A binder for this site on the putative pre-16S rRNA nuclease from a Sphingomonadales bacterium had to solve a mixed chemical problem. Aliphatic side chains on a helix and neighbouring strand offered a surface to bury, but among and around them lay backbone groups, glutamines and charges that would need either water or a partner. Every structure here was computed, and every change in binding was a prediction, never a measurement.

Target sequence: MPRFIALDYGRKRCGIAHSDADGRIALGLDTVETTALMKYLDAYPAWNEVQALILGLPLQANQMPSENAERTLAFGRKLAAKRPQIPIYLMDERFTSVMAHQSLLESGASRNIRRDKGVVDQIAAVILLQDFLEMHHHDRTERLPILAL

Starting minibinder: DEDFEGLSFSEVLKFYKKLLKALESGGFSDEEVKKQLKFHERVFDIFKKFADDDDDEELAILLKKFLKHLQKLMEFFEEMMKQ

In the starting model, the binder's second and third helices lay across the target's helix around I123 and its strand from A26 to G28. Each variant was built on, and compared with, the best design so far, called the reference.

The first variant combined I46V and L62F. Binder I46 had touched target D116 and V119, while L62 had packed against target S97, I123, A124 and I127 and made a backbone hydrogen bond to S97. Set against the reference, its predicted binding was inferior. V46 kept only V119, and F62 reached target H101 and V120 but lost S97. The ring may have been an awkward fit, though either mutation could have contributed.

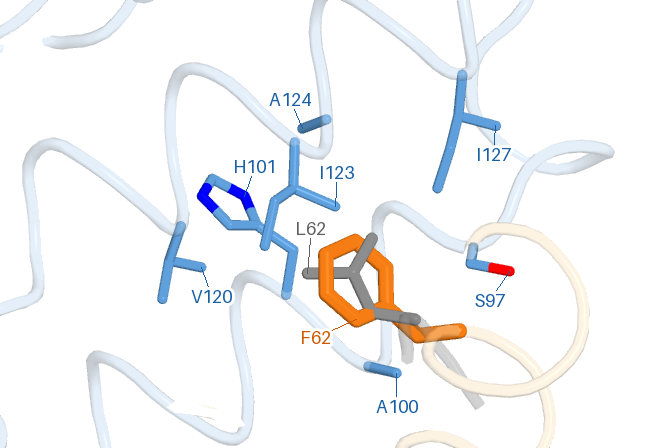
L62F among target S97, H101, V120, I123, A124 and I127, with the old side chain gray, the new one orange and target residues blue. The close-ups each come from a single predicted structure, whose polar contacts are dashed; the discussion ignores those that don't recur across predictions.

Next came E58T and L62M, replacing a glutamate that rested on target A100 and the same leucine. Following these mutations, the binder was predicted to bind about as strongly as before, and the reference stayed. T58 still touched A100, while M62 lay on target V120 and I123. A flexible hydrophobic chain was apparently an adequate substitute here.

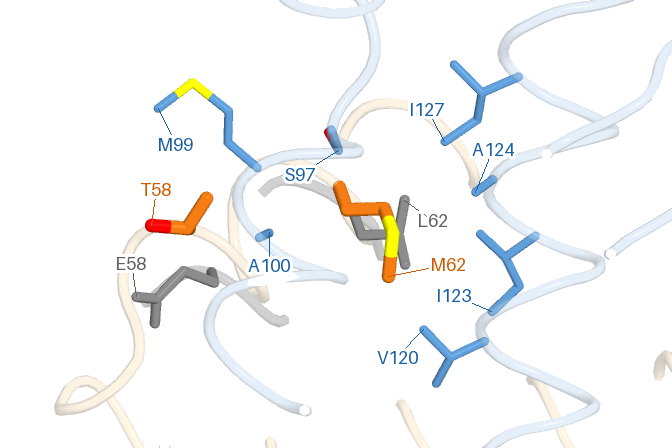
L62M and E58T near target A100, V120 and I123.

I46V was then paired with I61Y, which replaced an isoleucine that only grazed target S97. Introduced into the binder, the pair improved predicted affinity and became the reference. Y61 packed on target M99, V46 scarcely reached the target, and binder K49 lost both its salt bridge to target D116 and its unfavorable closeness to R115. Binder D56 and L59 now met R115, D56 through a salt bridge. The tyrosine's reach and the better charge pairing were both plausible contributors.

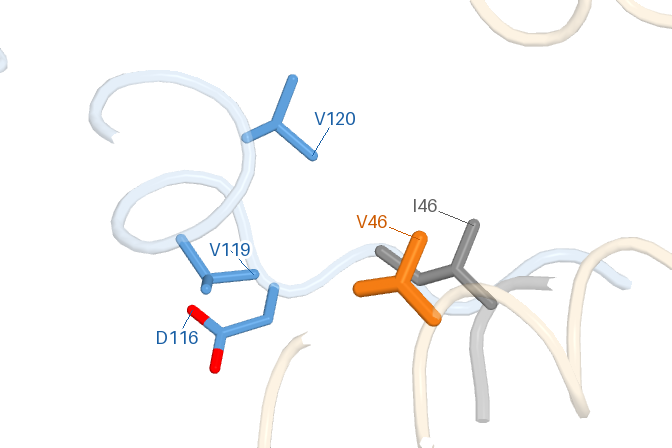
I46V beside target D116, V119 and V120.

H69F and L73K changed the binder's third helix. H69 had packed on target I25, A26, V126 and Q130, hydrogen-bonding to Q130 and the A26 backbone, and L73 had covered I25. The predicted change in binding was a large decrease, and no reliable pose emerged. Phenylalanine could not make those hydrogen bonds, and lysine would have brought charge to a hydrophobic contact, so either might have been responsible.

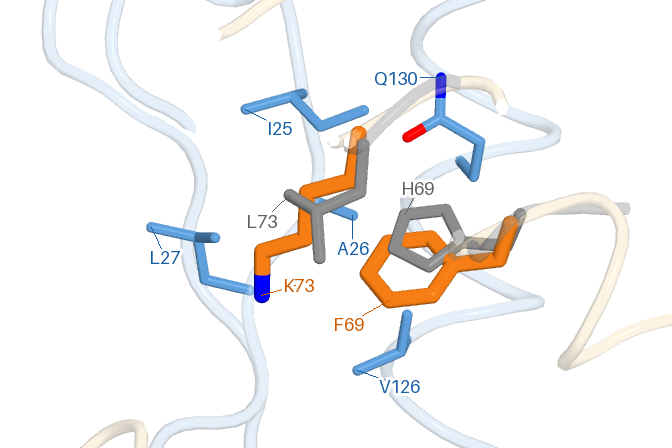
H69F and L73K laid onto the reference pose, near target I25, A26, V126 and Q130.

Another variant carried F39N, R42K and E57H. Binder F39 had lain across target G28, V119, Q122 and I123, R42 had paired with target D116 and touched V119, and E57 had touched target S103. Under these mutations, predicted binding was far worse, with no trustworthy placement of the binder. Exchanging a broad ring for a small amide probably left hydrophobic surface uncovered, although the other mutations were not separated from it.

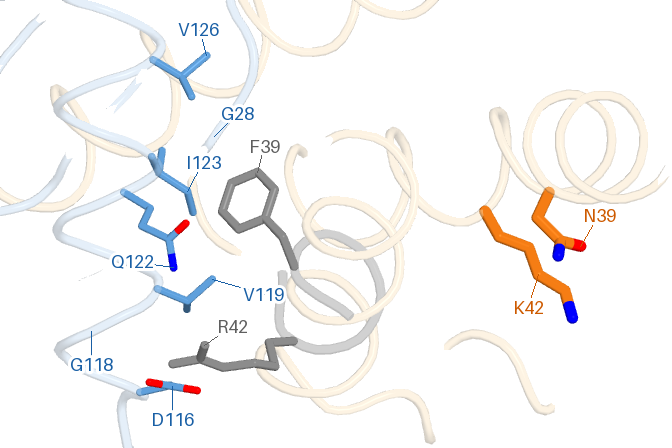
F39N and R42K overlaid on the reference pose, with target G28, D116, V119, Q122 and I123.

F39V, F66H and L73A altered that same ring, a second one on target I123 and V126, and the leucine on target I25. With all three applied, binding was expected to be greatly reduced, and the pose was uncertain. Each mutation made a hydrophobic contact smaller or more polar, which together may have stripped away too much packing.

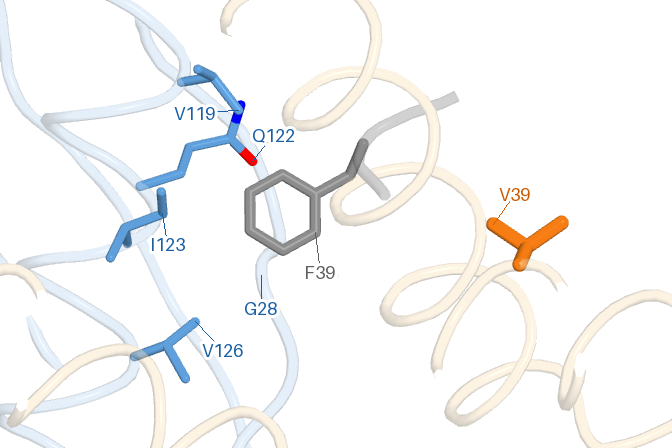
F39V placed on the reference pose beside target G28, V119, Q122 and I123.

D53W and F76L replaced a loop aspartate that brushed target R111, N112 and I113, and a ring resting on target R24 and I25. Against the reference, the variant's computed binding was far inferior. The pose shifted, W53 found no steady partner, and L76 kept R24 but lost I25. Binder D56 also left target R115. Leucine may have been too small to cover the ring's patch.

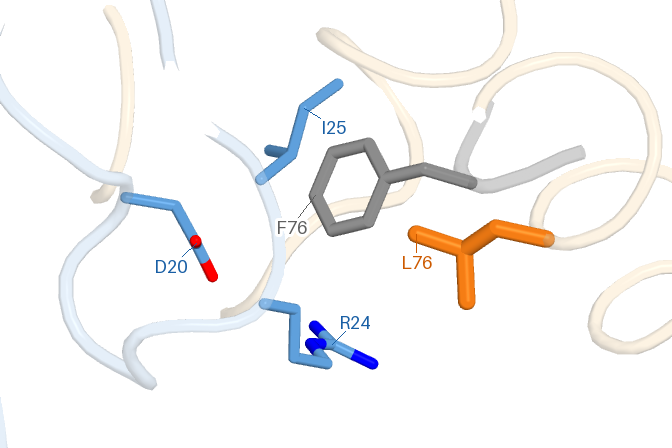
F76L near target D20, R24 and I25.

F39N and F76I together replaced the rings over target G28 and I25. Following this change, the binder was predicted to bind far more weakly and could not be placed with confidence. Isoleucine preserved hydrophobicity but not a flat face, and asparagine preserved neither, so lost packing at either position could explain the result.

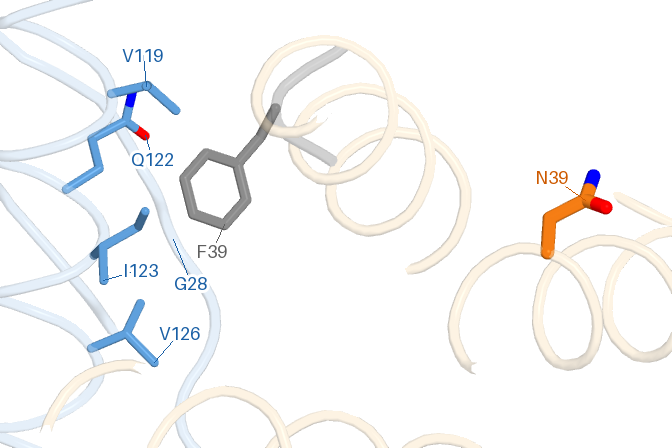
F39N superimposed on the reference pose, among target G28, V119, Q122 and I123.

E58I and Y61F changed two binder residues that both touched target M99. Once introduced, they compromised the modelled affinity. I58 moved to target A100 and H101, and F61 only skimmed target F95 and T96. The salt bridges from binder R42 to target D116 and binder D56 to target R115 also disappeared. Greater hydrophobicity apparently did not make up for the lost contacts.

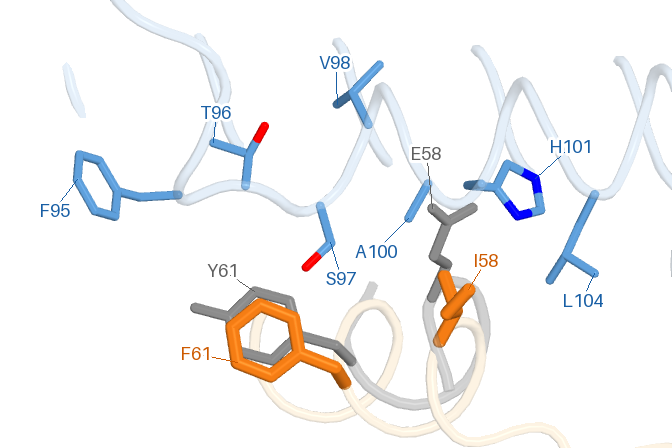
E58I and Y61F near target F95, T96, A100 and H101.

D56E and E58N lengthened the aspartate paired with target R115 and shortened the glutamate on target M99. The predicted effect on binding was a decrease. E56 lay loosely near target S103 and L104, N58 touched A100, and binder K49 replaced R42 as the partner of target D116. Keeping the negative charge at 56 did not keep its salt bridge, perhaps because the geometry had changed.

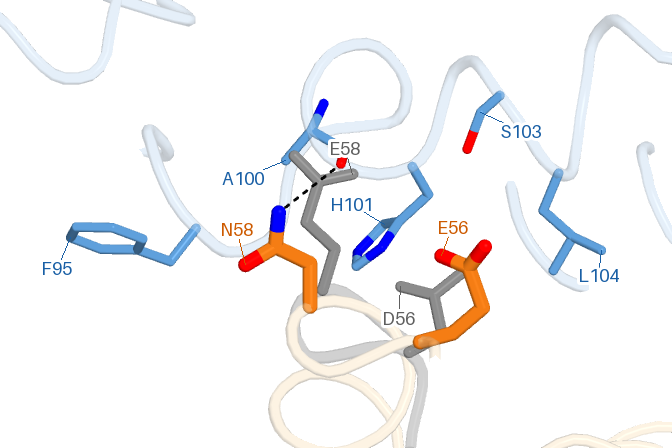
E58N and D56E near target A100, S103 and L104, with the old binder laid onto the new pose.

R42K and H69N replaced the arginine paired with target D116 and the histidine bonded to target A26 and Q130. Under this pair, computed binding was much worse. K42 touched target V119 without a salt bridge, while N69 kept V126 and the Q130 hydrogen bond but lost I25 and A26. Binder D56 again left target R115. Polar contacts had thinned on both helices at once, so the loss could not be assigned to either mutation.

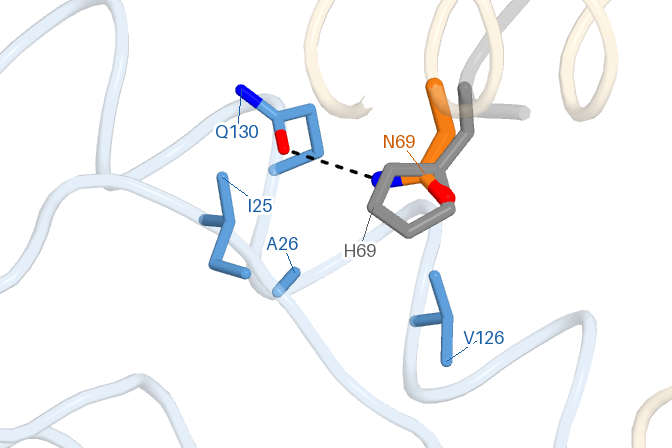
H69N beside target I25, A26, V126 and Q130.

L59P and L63Q replaced a leucine on target R115 and V120 and another that barely reached target I123. With these applied, predicted binding was reduced. Neither new residue held a steady contact, and in the shifted pose binder R42 came close to the like charge of target R115. Proline may also have disturbed the third helix, since it lacks a backbone amide hydrogen.

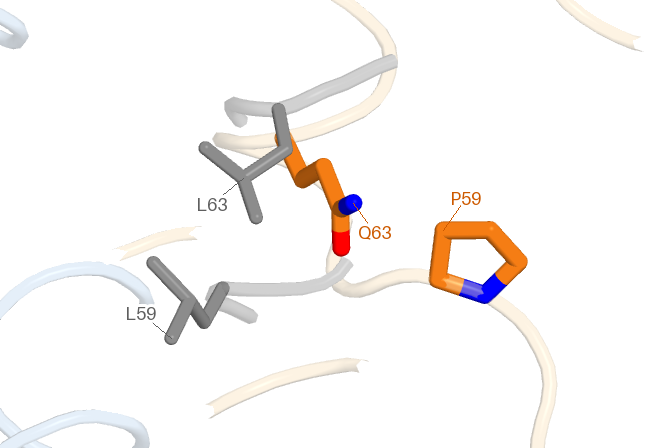
L59P and L63Q, with the old binder laid onto the new pose and no target residue near enough to draw.

L59I and Y61F offered milder changes to the leucine on target R115 and V120 and the tyrosine on target M99. Compared with the reference, the variant's predicted binding was inferior. I59 turned to target L104 and I113, and F61 only grazed T96. Both variants containing Y61F lost the M99 contact and binder D56's bridge to R115, hinting that the hydroxyl helped this arrangement, although no hydrogen bond explained why.

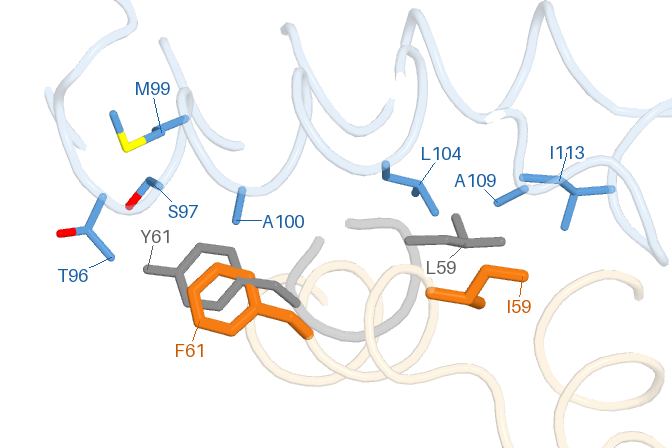
L59I and Y61F near target T96, M99, L104 and I113.

K65Q and F66M followed. Binder K65 had packed on target I127 and paired with D131, and F66 had covered target I123 and V126. After these mutations, the binder was predicted to bind more strongly, and the variant became the reference. Q65 touched target S97 and I127, M66 kept I123, and binder H69 gained I127 while losing its hydrogen bond to Q130. Methionine's flexibility may have eased the packing, but the contacts did not clearly explain the gain.

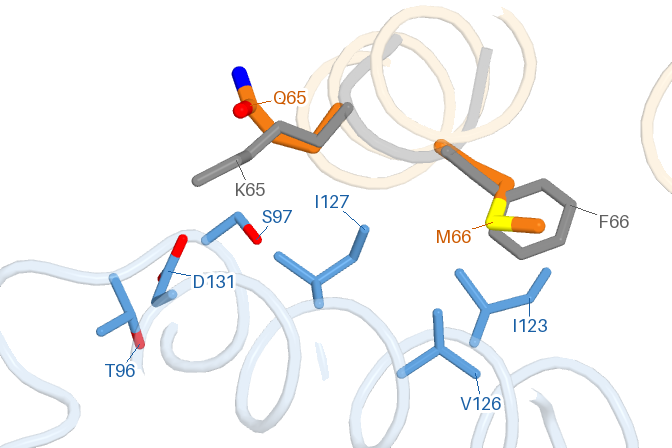
F66M and K65Q among target S97, I123, V126, I127 and D131.

S25A and F76V changed a first-helix serine with no steady target contact and the ring now touching target D20, R24 and I25. Introduced together, they severely compromised predicted affinity. A25 stayed out of the interface, and V76 kept R24 and I25 but lost D20. The smaller side chain at 76 was the likelier cause, in line with the leucine and isoleucine variants, though an effect of S25A on the fold remained possible.

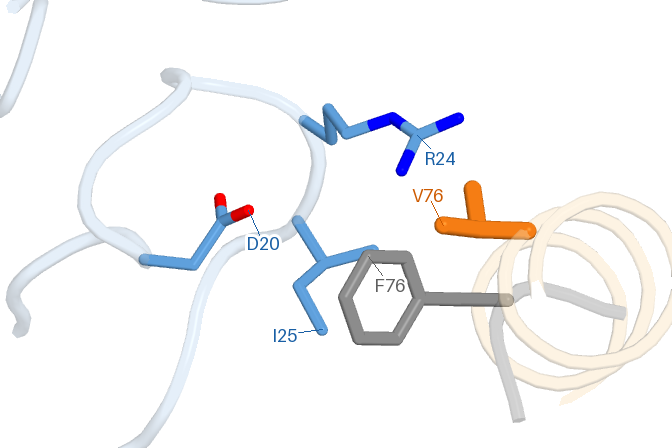
F76V beside target D20, R24 and I25.

D53S, K64R and H69N came next. Binder D53 had touched target I113, K64 had no steady partner, and H69 had packed on target I25, A26, V126, I127 and Q130 while bonding to the A26 backbone. The computed change in binding was an increase, and all three mutations were carried forward. S53 and R64 made no steady contact, but in a shifted pose N69 hydrogen-bonded to both A26 and Q130. Binder Q65 also bonded to Q130 and K49 paired with target D116, while F39 left target V119 and I123. This polar network may have outweighed the lost packing. H69N had fared very differently alongside R42K, so its value probably depended on its surroundings.

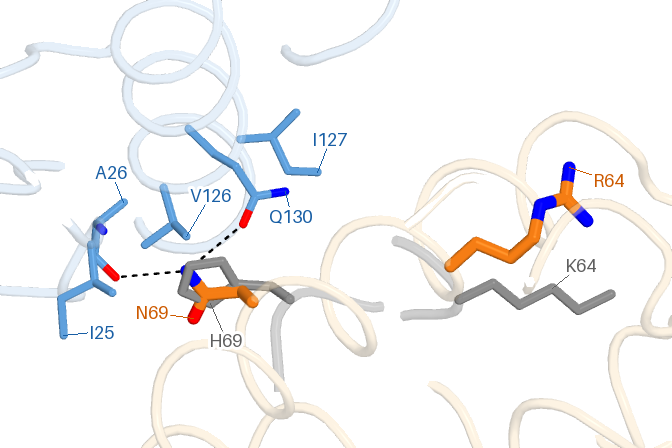
H69N and K64R, with target I25, A26, V126, I127 and Q130.

E32M and F47R replaced a glutamate on target L27 and a phenylalanine at the fringe of target I123. Under these mutations, modelled binding was far worse. M32 only brushed target H18 and L27, R47 had no steady partner, and the pose moved, breaking binder Q65's hydrogen bonds to target Q130. F47 may have supported the binder's own core, where a charge would be costly.

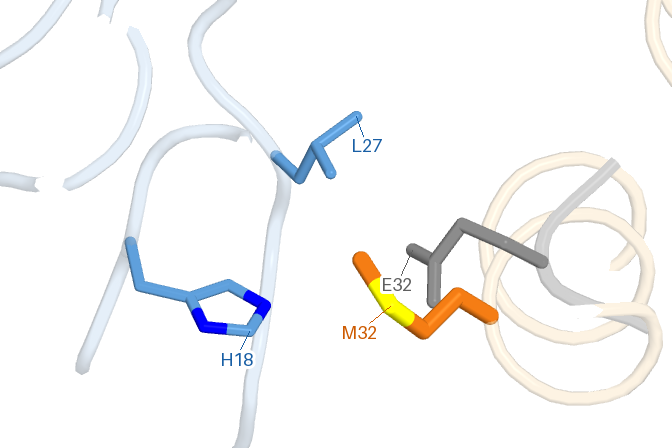
E32M near target H18 and L27.

E32D, K49R and N69D changed the glutamate on target L27, the lysine paired with target D116, and the asparagine bonded to target A26 and Q130. With them applied, binding was expected to be sharply reduced, and no dependable pose was found. Aspartate at 69 would have lost the amide's hydrogen-bond donor and put charge beside target V126, a plausible but unisolated cause.

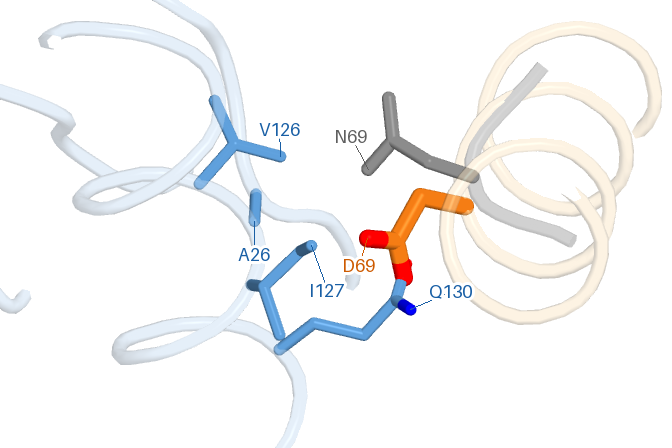
N69D laid onto the reference pose, near target A26, V126 and Q130.

Q36T and E58L replaced a glutamine that packed on target L27 and bonded to the G28 backbone, and a glutamate by then without steady contact. Set against the reference, this variant was predicted to bind less well. T36 kept L27 but lost the hydrogen bond, probably being too short, while L58 found no partner. Binder N69 also slipped off target V126.

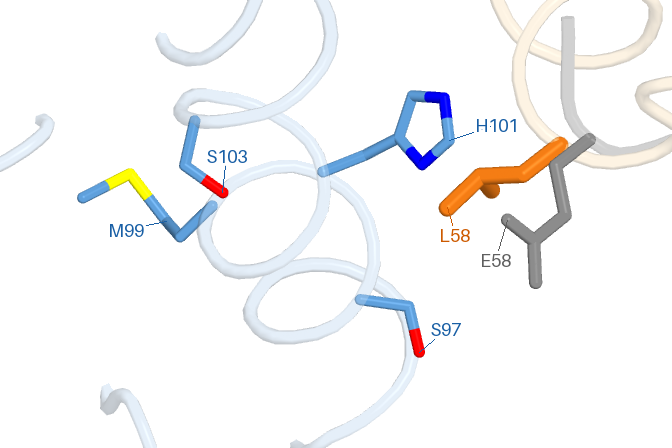
E58L near target S97, M99, H101 and S103.

The best design overall therefore carried I46V, D53S, I61Y, K64R, K65Q, F66M and H69N. It was predicted to bind far better than the start, with a confidently modelled interface.

Final sequence: DEDFEGLSFSEVLKFYKKLLKALESGGFSDEEVKKQLKFHERVFDVFKKFADSDDDEELAYLLRQMLKNLQKLMEFFEEMMKQ

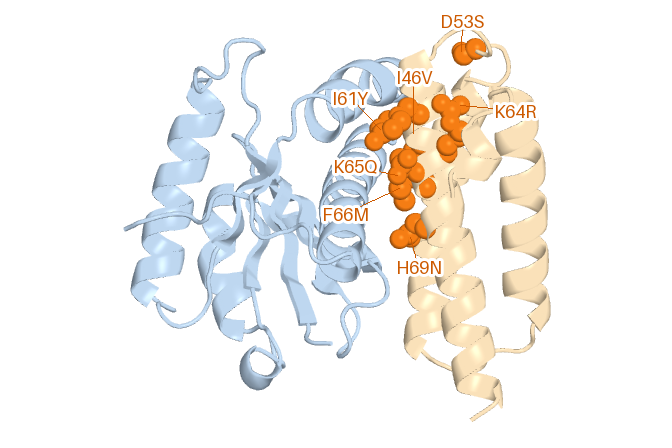
The final complex, with the target pale blue, the binder pale orange and side chains that differ from the start as orange spheres.

For this target, the predictions favored aromatic rings at binder 39, over target G28, Q122 and V126, and at binder 76, over target D20, R24 and I25. Between them lay aliphatic packing from binder V43 and M66 on target I123, and binder L73 on target I25. They also favored neutral hydrogen-bonding side chains at the strand edge and glutamine: binder Q36 to the target's G28 backbone, N69 to A26 and Q130, and Q65 to Q130. Around the rim, binder K49 paired with target D116, K68 and K72 with E134, and E79 with R24. Tyrosine was preferred to phenylalanine at binder 61, although its M99 contact did not persist in the final model.

The predictions disfavored smaller side chains at binder 39 and 76, phenylalanine or aspartate at 69, a shortened 36, lysine at 42, proline at 59, and charge replacing hydrophobic residues at 47 or 73. Because every variant combined mutations, each of these preferences remained an inference, best supported where it recurred, as at 39 and 76.